The binder, a nanobody, covers a patch of helices and adjoining loops on a DSBA oxidoreductase from Pseudomonadota, where nonpolar and aromatic side chains lie among polar and charged ones.

Target sequence: MKTPNRVDSHKLKPATVNPDPVLTPDEATDHIIGPASATVSIIEYGDFECLLCGQAHAAIKIILNHFGERVRFAFRHYPQVEAHLHAELAAEAAEAAGAQGYFWPFYEVLFEHQEHLKEKHLRQYALQIGLDLERYDYEMNDHVYLQRVQEHAEGGRHLGIRVTPTFYVNGTLTDVSFGLQHLEKSVEQALRVA

Starting nanobody: EVQLVESGGGLVQPGGSLTLSCAASGFPLKFYDMAWYRQAPGKKRELVAGILQLNRRTYMDSVKGRFTISRDNAKNSVYLQMNSLRAEDTAVYYCAAQRPGSEFREDTFEYWGQGTLVTVSS

The two are predicted to dock like this:
Amino acid sequence: MKTPNRVDSHKLKPATVNPDPVLTPDEATDHIIGPASATVSIIEYGDFECLLCGQAHAAIKIILNHFGERVRFAFRHYPQVEAHLHAELAAEAAEAAGAQGYFWPFYEVLFEHQEHLKEKHLRQYALQIGLDLERYDYEMNDHVYLQRVQEHAEGGRHLGIRVTPTFYVNGTLTDVSFGLQHLEKSVEQALRVA
Amino acid sequence: EVQLVESGGGLVQPGGSLTLSCAASGFPLKFYDMAWYRQAPGKKRELVAGILQLNRRTYMDSVKGRFTISRDNAKNSVYLQMNSLRAEDTAVYYCAAQRPGSEFREDTFEYWGQGTLVTVSS
């Protein structure tokens, strides 16, 4: 029995972007919640002082709860330093917390308190969570994580990001300018083709 | 001093319902991954349900659709709502806490309660 003689699908070239590693969550370097086996990955480039990023935080929690183990989420820094006075230092503090195993608790506290992101507030959150404050103070004073924060932001600029939040769902840019409900729809669509 | 105290266990008939509570003191439980484990006589302790950061929840297969884990940060408590109870659910139930981001293995949990007994019997 002959198979149809059609164009071999592995030779079709969908709109292939450069194999840029920033389009896929990296288990070694990204803060990821959800299993490595998830068929849909969400990457957010975000800013802790950005109000829409605070709203996106609520939407992400709903999405993760709704879709369970099929979805994973990575948050990357894109502090809009010209518009947001405290965003870069807040990102540094989240990284300092992450180095002690508490990135996601610190991430949540920052979005819960977006109007209180001064250095003294960040330190209060570190105390509240139970971080080693001597280590936290040393790392914050020496800006140990600033380069990592800036590398995330430069990766975002390389991708053409100009606003936060910016989302990629399985490497595809998801436009949320007309509402965060489009993020959930994009995830549903990605789950259907995965 | 860190402490986890379970309550709400008891005797219940098959098909019945029970709510377990776990009150934490000495730490704010919202910053931890929380779990319920159970141990029946002569068996190994097994994960029943967990609640992770960003409200992510996990359940063992035999309890999916029957049990619900939840957290009340204002009361510093985690709960296990158990519905449609079966004889096989008879066990001592333990509340446990671990630092976020660890795999859900028994050896990654730093804090354990003393347990509360659930008996499902006609």
């Amino acid at each position: 029995m002959k198979t149809p003689n059609r164009v071999d699908s592995h030779k079709l070239k969908p709109a292939t972007v450069n194999p840029d590693p920033v389009l896929t969550p990296d288990e070694a370097t990204d803060h990821i919640i959800g299993p490595a086996s998830a068929t849909v990955s969400i990457i957010e480039y975000g800013d802790f002082e950005c109000l829409l990023c605070g709203q996106a935080h609520a939407a992400i929690k709903i999405i993760l709860n709704h879709f369970g183990e099929r979805v994973r989420f990575a948050f990357r820094h894109y502090p809009q330093v010209e518009a947001h006075l405290h965003a870069e230092l807040a990102a540094e503090a989240a990284e300092a917390a992450g180095a002690q195993g508490y990135f996601w608790p610190f991430y949540e506290v920052l979005f819960e308190h977006q109007e209180h992101l001064k250095e003294k507030h960040l330190r209060q959150y570190a105390l509240q969570i139970g971080l080693d404050l001597e280590r936290y103070d040393y790392e914050m004073n020496d800006h140990v994580y600033l380069q990592r924060v800036q590398e995330h932001a430069e990766g975002g600029r390389h991708l053409g990001i100009r606003v936060t939040p910016t989302f990629y769902v399985n490497g595809t840019l998801t436009d949320v300018s007309f509402g965060l409900q489009h993020l959930e729809k994009s995830v549903e669509q990605a789950l259907r083709v995965a | 001093e860190v402490q986890l105290v379970e309550s709400g266990g008891g005797l219940v008939q098959p098909g019945g319902s029970l709510t377990l509570s776990c009150a934490a003191s000495g730490f704010p439980l919202k910053f931890y991954d929380m779990a319920w484990y159970r141990q029946a006589p002569g068996k190994k302790r097994e994960l029943v349900a967990g609640i992770l950061q960003l409200n992510r929840r996990t359940y063992m297969d035999s309890v999916k659709g029957r049990f619900t884990i939840s957290r009340d940060n204002a009361k510093n408590s985690v709960y296990l709502q158990m519905n449609s109870l079966r004889a096989e659910d008879t066990a001592v139930y333990y509340c446990a806490a671990q630092r976020p981001g660890s795999e859900f293995r028994e050896d990654t949990f730093e804090y354990w309660g003393q347990g509360t007994l659930v008996t499902v019997s006609s």

Every structure and binding verdict here comes from computation, not experiment. Numbering runs sequentially along each chain, rather than by an antibody scheme.

At the start, all three binding loops reach the target: CDR1 through F31, CDR2 through Q53, L54 and R57, and CDR3 through R99 and P100. Each mutant makes one swap in the template, the best nanobody so far.

## Tyrosine at 52

Problem: What follows from L to Y at position 52, in CDR2?

Solution: Predicted binding is stronger, and this mutant becomes the template. Neither leucine nor the larger, aromatic tyrosine touches the target steadily, so contacts at this position do not explain the gain.

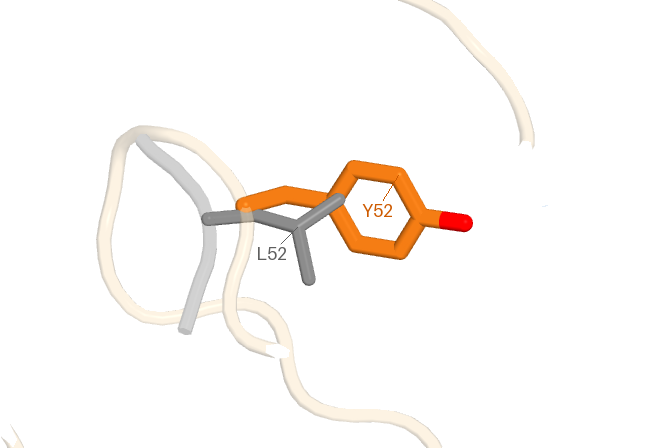
L to Y at position 52, old side chain gray and new orange; target residues, blue in close-ups, are too distant to appear. Here and below, any dashes link polar atoms that lie close in one sampled model; some don't hold up in repeat predictions, and the text doesn't count them.

## Methionine at 53

Problem: How does Q to M at position 53, in CDR2, fare?

Solution: It is predicted to bind worse. Methionine rests on target W104 and P105 as glutamine does, but other contacts shift. Binder Y32 gains a hydrogen bond to target Y102, while binder K30 loses its salt bridge to target E112 and binder L54 leaves target L64 and F73. The losses may outweigh the gains.

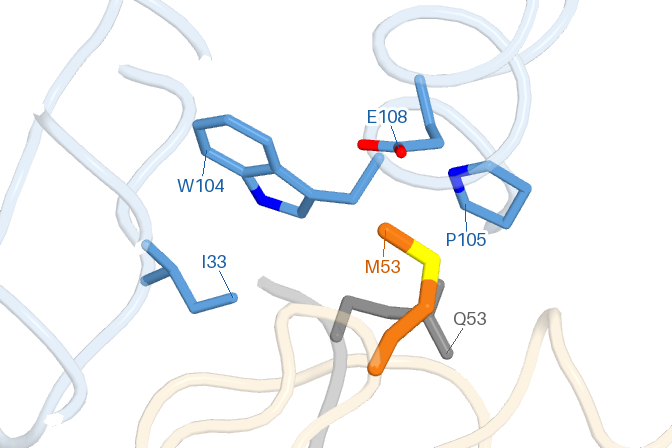
Q to M at position 53, with target I33, W104, P105 and E108.

## Methionine at 99

Problem: In CDR3, what does R to M at position 99 do?

Solution: Computed binding goes down sharply. Arginine lies against target Y102 and hydrogen-bonds to it, whereas the mutant cannot be placed reliably. Methionine offers length without a charged, bond-donating tip, a likely cause.

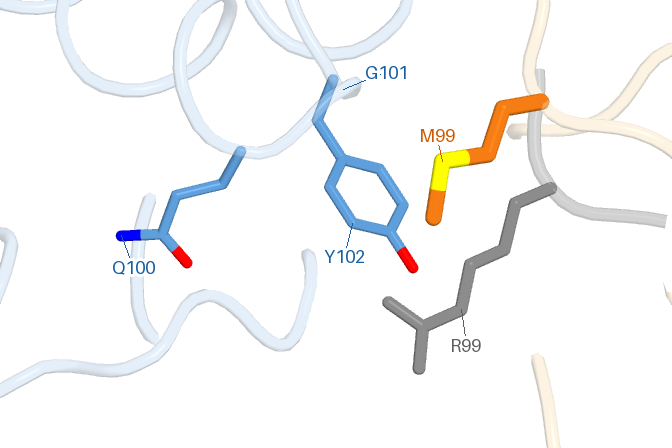
R to M at position 99, with target Q100, G101 and Y102.

## Lysine at 99

Problem: And R to K at position 99, which keeps the charge?

Solution: Predicted binding is weaker. Lysine still leans on target Y102 but loses the hydrogen bond, and a new contact between binder R56 and target L64 does not compensate. Charge alone apparently cannot replace arginine's flat guanidinium group.

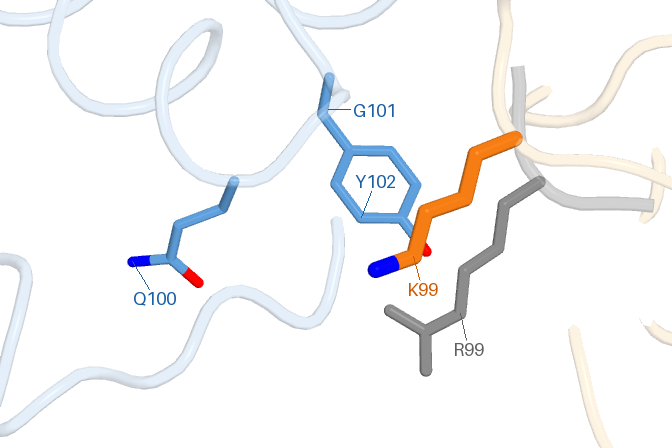
R to K at position 99, beside target Q100, G101 and Y102.

## Glycine at 57

Problem: What comes of R to G at position 57, in CDR2?

Solution: The mutant is predicted to bind far more weakly, with no trustworthy placement. Arginine hydrogen-bonds to target N65; glycine has no side chain to do so and may also loosen the loop.

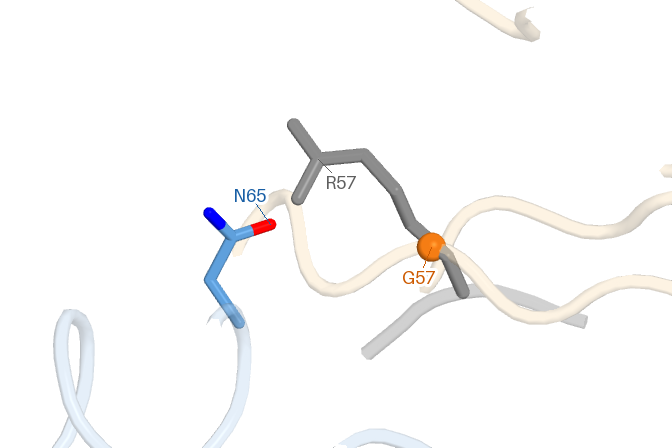
R to G at position 57, with target N65.

## Serine at 54

Problem: How does CDR2 take L to S at position 54?

Solution: Predicted binding is much weaker. Leucine nestles among target I33, K61, L64, F73, W104, Y107 and E108, while the mutant finds no dependable fit. Small, polar serine probably leaves this largely nonpolar hollow unfilled.

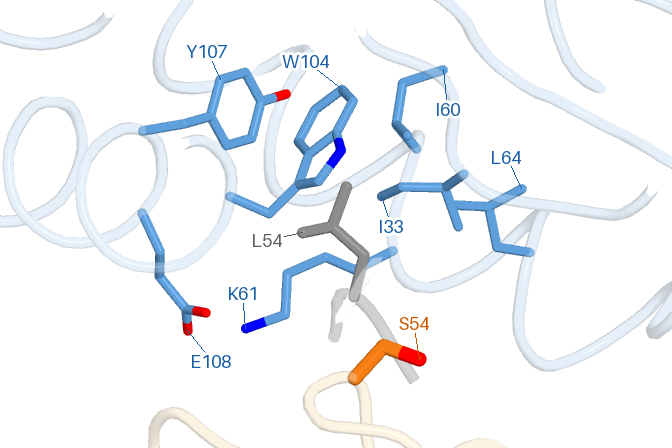
L to S at position 54, with target residues including I33, L64 and W104.

## Valine at 54

Problem: What about L to V at position 54, which stays nonpolar?

Solution: It is far inferior by the score, and no reliable arrangement replaces leucine's contacts. Valine is shorter and branches nearer the backbone, suggesting that reach and shape matter as well as greasiness.

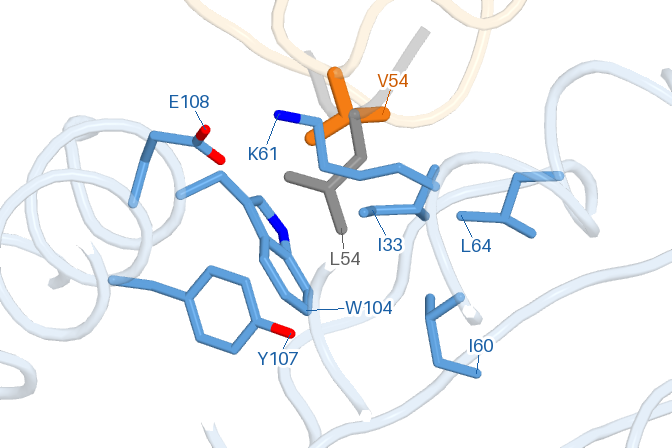
L to V at position 54, amid target residues including I33, L64 and Y107.

## Threonine at 54

Problem: Where does L to T at position 54 lead?

Solution: Computed binding goes down steeply, and the binder's placement is again uncertain. Threonine combines valine's shape with a hydroxyl, so it probably cannot fill leucine's place between target I33, L64 and W104.

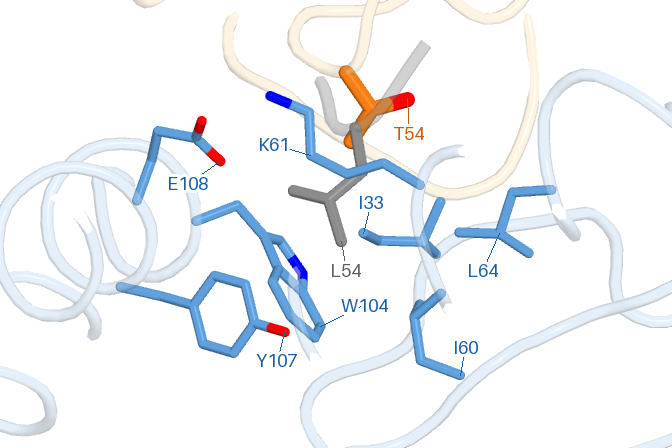
L to T at position 54, near target residues including K61, L64 and W104.

## Phenylalanine at 32

Problem: In CDR1, what is the effect of Y to F at position 32?

Solution: Predicted binding is about the same, and the template keeps tyrosine. Either ring only grazes target Y102, so the hydroxyl seems to contribute little in this template.

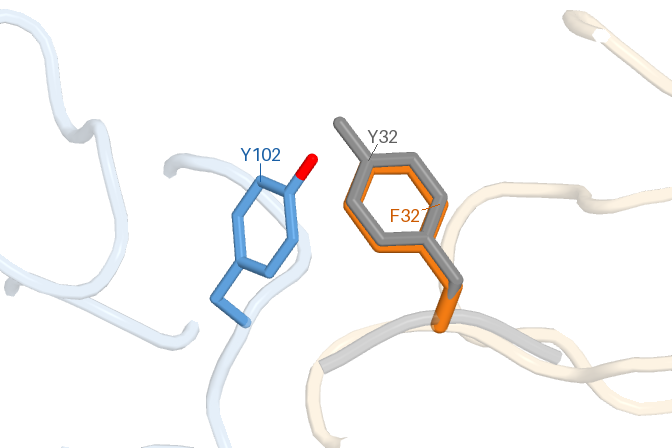
Y to F at position 32, with target Y102.

## Glycine at 55

Problem: How does N to G at position 55, in CDR2, turn out?

Solution: The mutant is predicted to bind much worse and has no convincing placement. Asparagine merely brushes target K61 and N65, too little to explain the drop. It may instead support the loop's shape.

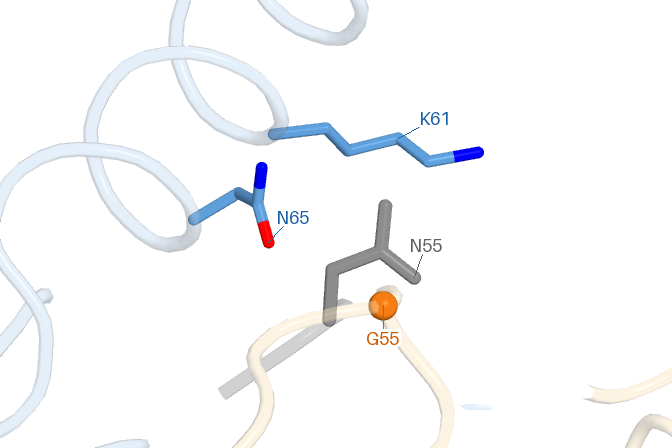
N to G at position 55, with target K61 and N65.

## Tryptophan at 53

Problem: What happens with Q to W at position 53?

Solution: Predicted binding is far weaker. Tryptophan keeps glutamine's contact with target W104 but trades P105 for Y107 and E108. Despite new hydrogen bonds elsewhere, to target Y102 and G68, binder K30 and L54 lose the same partners as with methionine. Both less polar replacements seem to disturb how the neighbouring leucine sits.

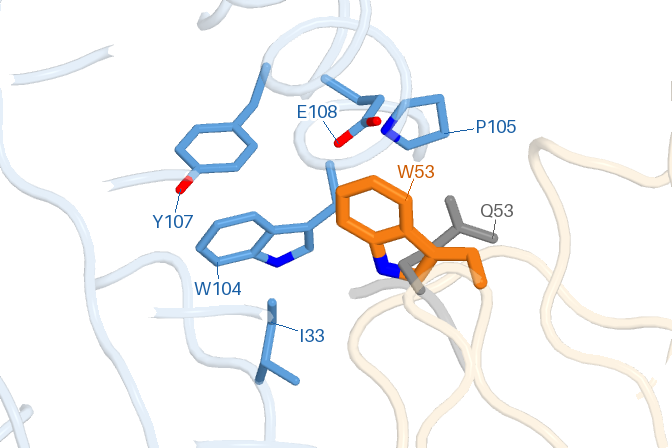
Q to W at position 53, with target I33, W104, P105, Y107 and E108.

## Isoleucine at 99

Problem: How does CDR3 respond to R to I at position 99?

Solution: By the score this mutant is greatly inferior, and its position on the target is unresolved. Branched, nonpolar isoleucine cannot supply arginine's hydrogen bond to target Y102, which plausibly contributes.

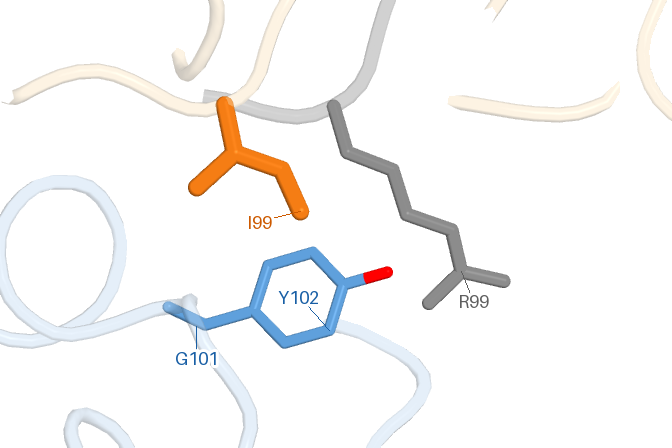
R to I at position 99, with target G101 and Y102.

## Valine at 59

Problem: What does Y to V at position 59, in CDR2, bring?

Solution: Computed binding is essentially unchanged, so tyrosine stays. Neither residue holds a lasting contact with the target, which may be why the ring is dispensable.

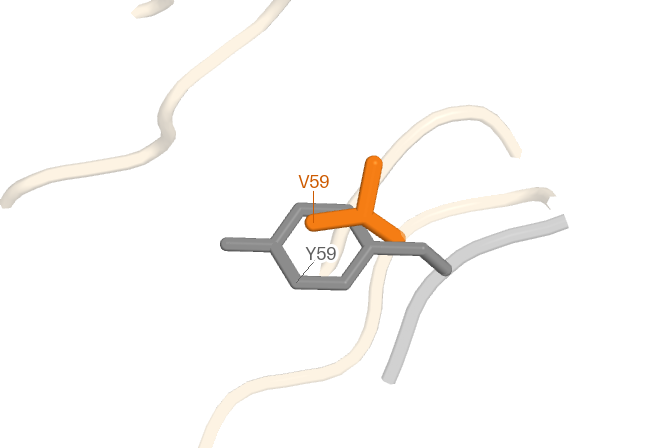
Y to V at position 59, with no target residue near enough to draw.

## Tryptophan at 99

Problem: What should we expect from R to W at position 99?

Solution: It is predicted to bind far worse. Tryptophan could in principle stack on target Y102, arginine's partner, but no credible complex emerges. The swaps here together suggest a need for both positive charge and arginine's hydrogen-bonding geometry.

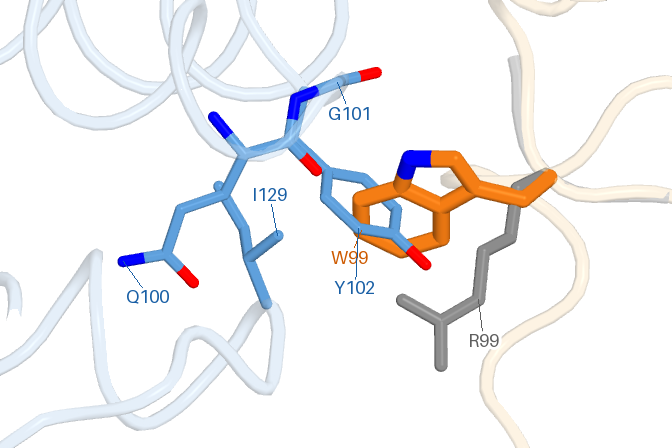
R to W at position 99, laid onto the template's pose, with target Q100, G101, Y102 and I129.

## Asparagine at 56

Problem: In CDR2, what results from R to N at position 56?

Solution: The mutant is predicted to bind much more tightly and becomes the template. Arginine rests on target G34, whereas asparagine sits against target L64. Binder Y32 now presses on and hydrogen-bonds to target Y102, and binder Y52 reaches target I33. Binder K30, F31 and L54 give up target E112, V109 and F73, respectively. The shorter, neutral side chain may let the loops settle more favorably.

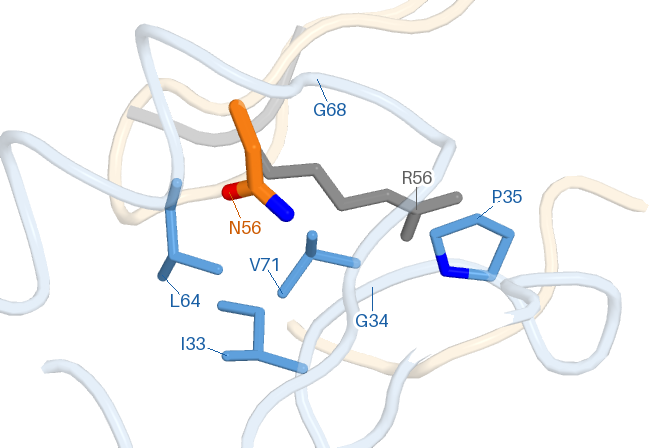
R to N at position 56, with target residues including G34, L64 and G68.

## Tyrosine at 31

Problem: How does F to Y at position 31, in CDR1, compare?

Solution: It is about level by the score, and phenylalanine stays. Both rings lie on target P105 and I129. Tyrosine also touches target Y102, with no evident benefit.

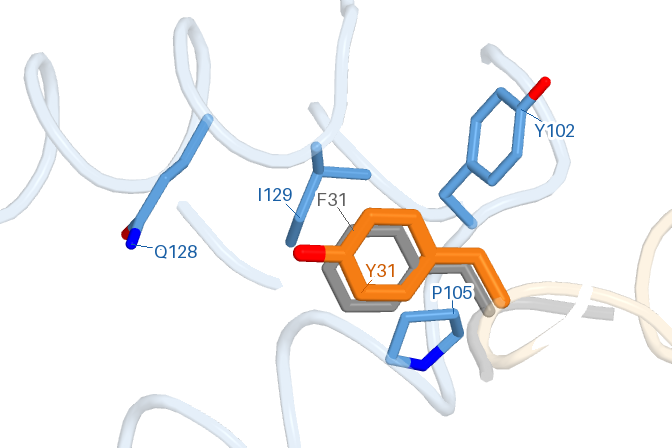
F to Y at position 31, with target Y102, P105, Q128 and I129.

## Asparagine at 54

Problem: What does L to N at position 54 do to this template?

Solution: Computed binding goes down a long way. Leucine touches target I33, L64 and W104; the mutant docks differently, with asparagine hydrogen-bonding to the backbone of target A83. The side chains are similar in size, so polarity is the likely trouble.

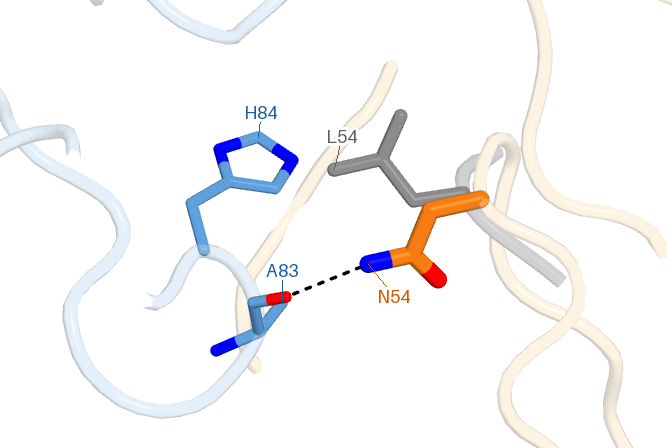
L to N at position 54, the old binder laid onto the new pose, with target A83 and H84.

## Valine at 56

Problem: What follows from N to V at position 56?

Solution: Predicted binding is much weaker, so asparagine stays. Both residues touch target L64, but other contacts change. Binder L54 gains target Y107 and E108, while binder Q53 and the Y59 backbone lose hydrogen bonds to target E108 and E69, respectively, and binder R99 leaves target G101. Valine's branching may distort the loop.

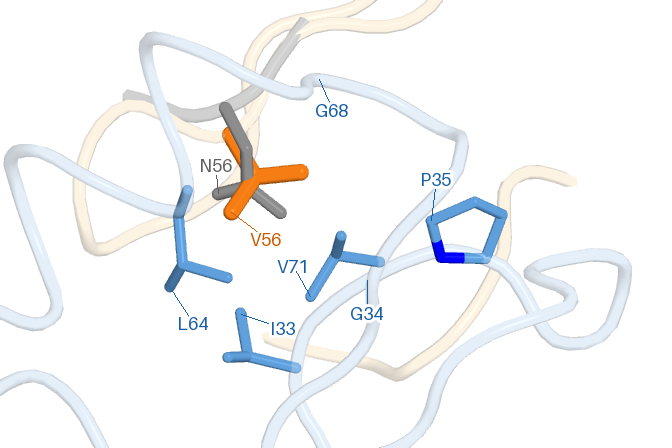
N to V at position 56, with target residues including L64, G68 and V71.

## What this target wants

The best design carries L to Y at position 52 and R to N at position 56. It is predicted to bind far better than the start, with a confidently modelled interface.

Final nanobody: EVQLVESGGGLVQPGGSLTLSCAASGFPLKFYDMAWYRQAPGKKRELVAGIYQLNNRTYMDSVKGRFTISRDNAKNSVYLQMNSLRAEDTAVYYCAAQRPGSEFREDTFEYWGQGTLVTVSS

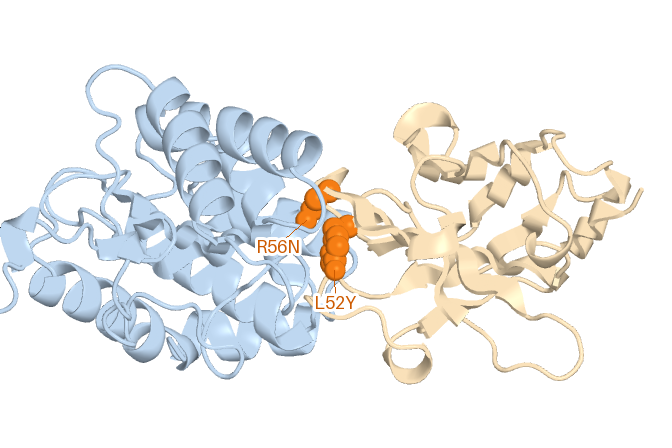
The final complex, target pale blue and binder pale orange, with side chains that differ from the start as orange spheres.

The predictions favor two anchors on the binder: leucine at 54, nonpolar and long enough to reach target I33, L64 and W104, and arginine at 99, hydrogen-bonding to target Y102 and the backbone of Q100. Around the leucine they favor tyrosine at 52 over target I33, G34 and P35, glutamine at 53 bonding to target E108, asparagine at 55, compact, polar asparagine at 56, and arginine at 57 for target N65.

Aromatic rings at binder 31 and 32 cover target P105, I129 and Y102. Binder R57, T58, Y59 and framework K64 also converge on target E69, though no swap isolates that network's value.

The predictions argue against short or polar residues at binder 54, replacing arginine at 99 even with lysine, methionine or tryptophan at 53, glycine at 55 or 57, and valine at 56. They also favor judging the whole interface, since a swap can keep its own contacts while costing other residues theirs.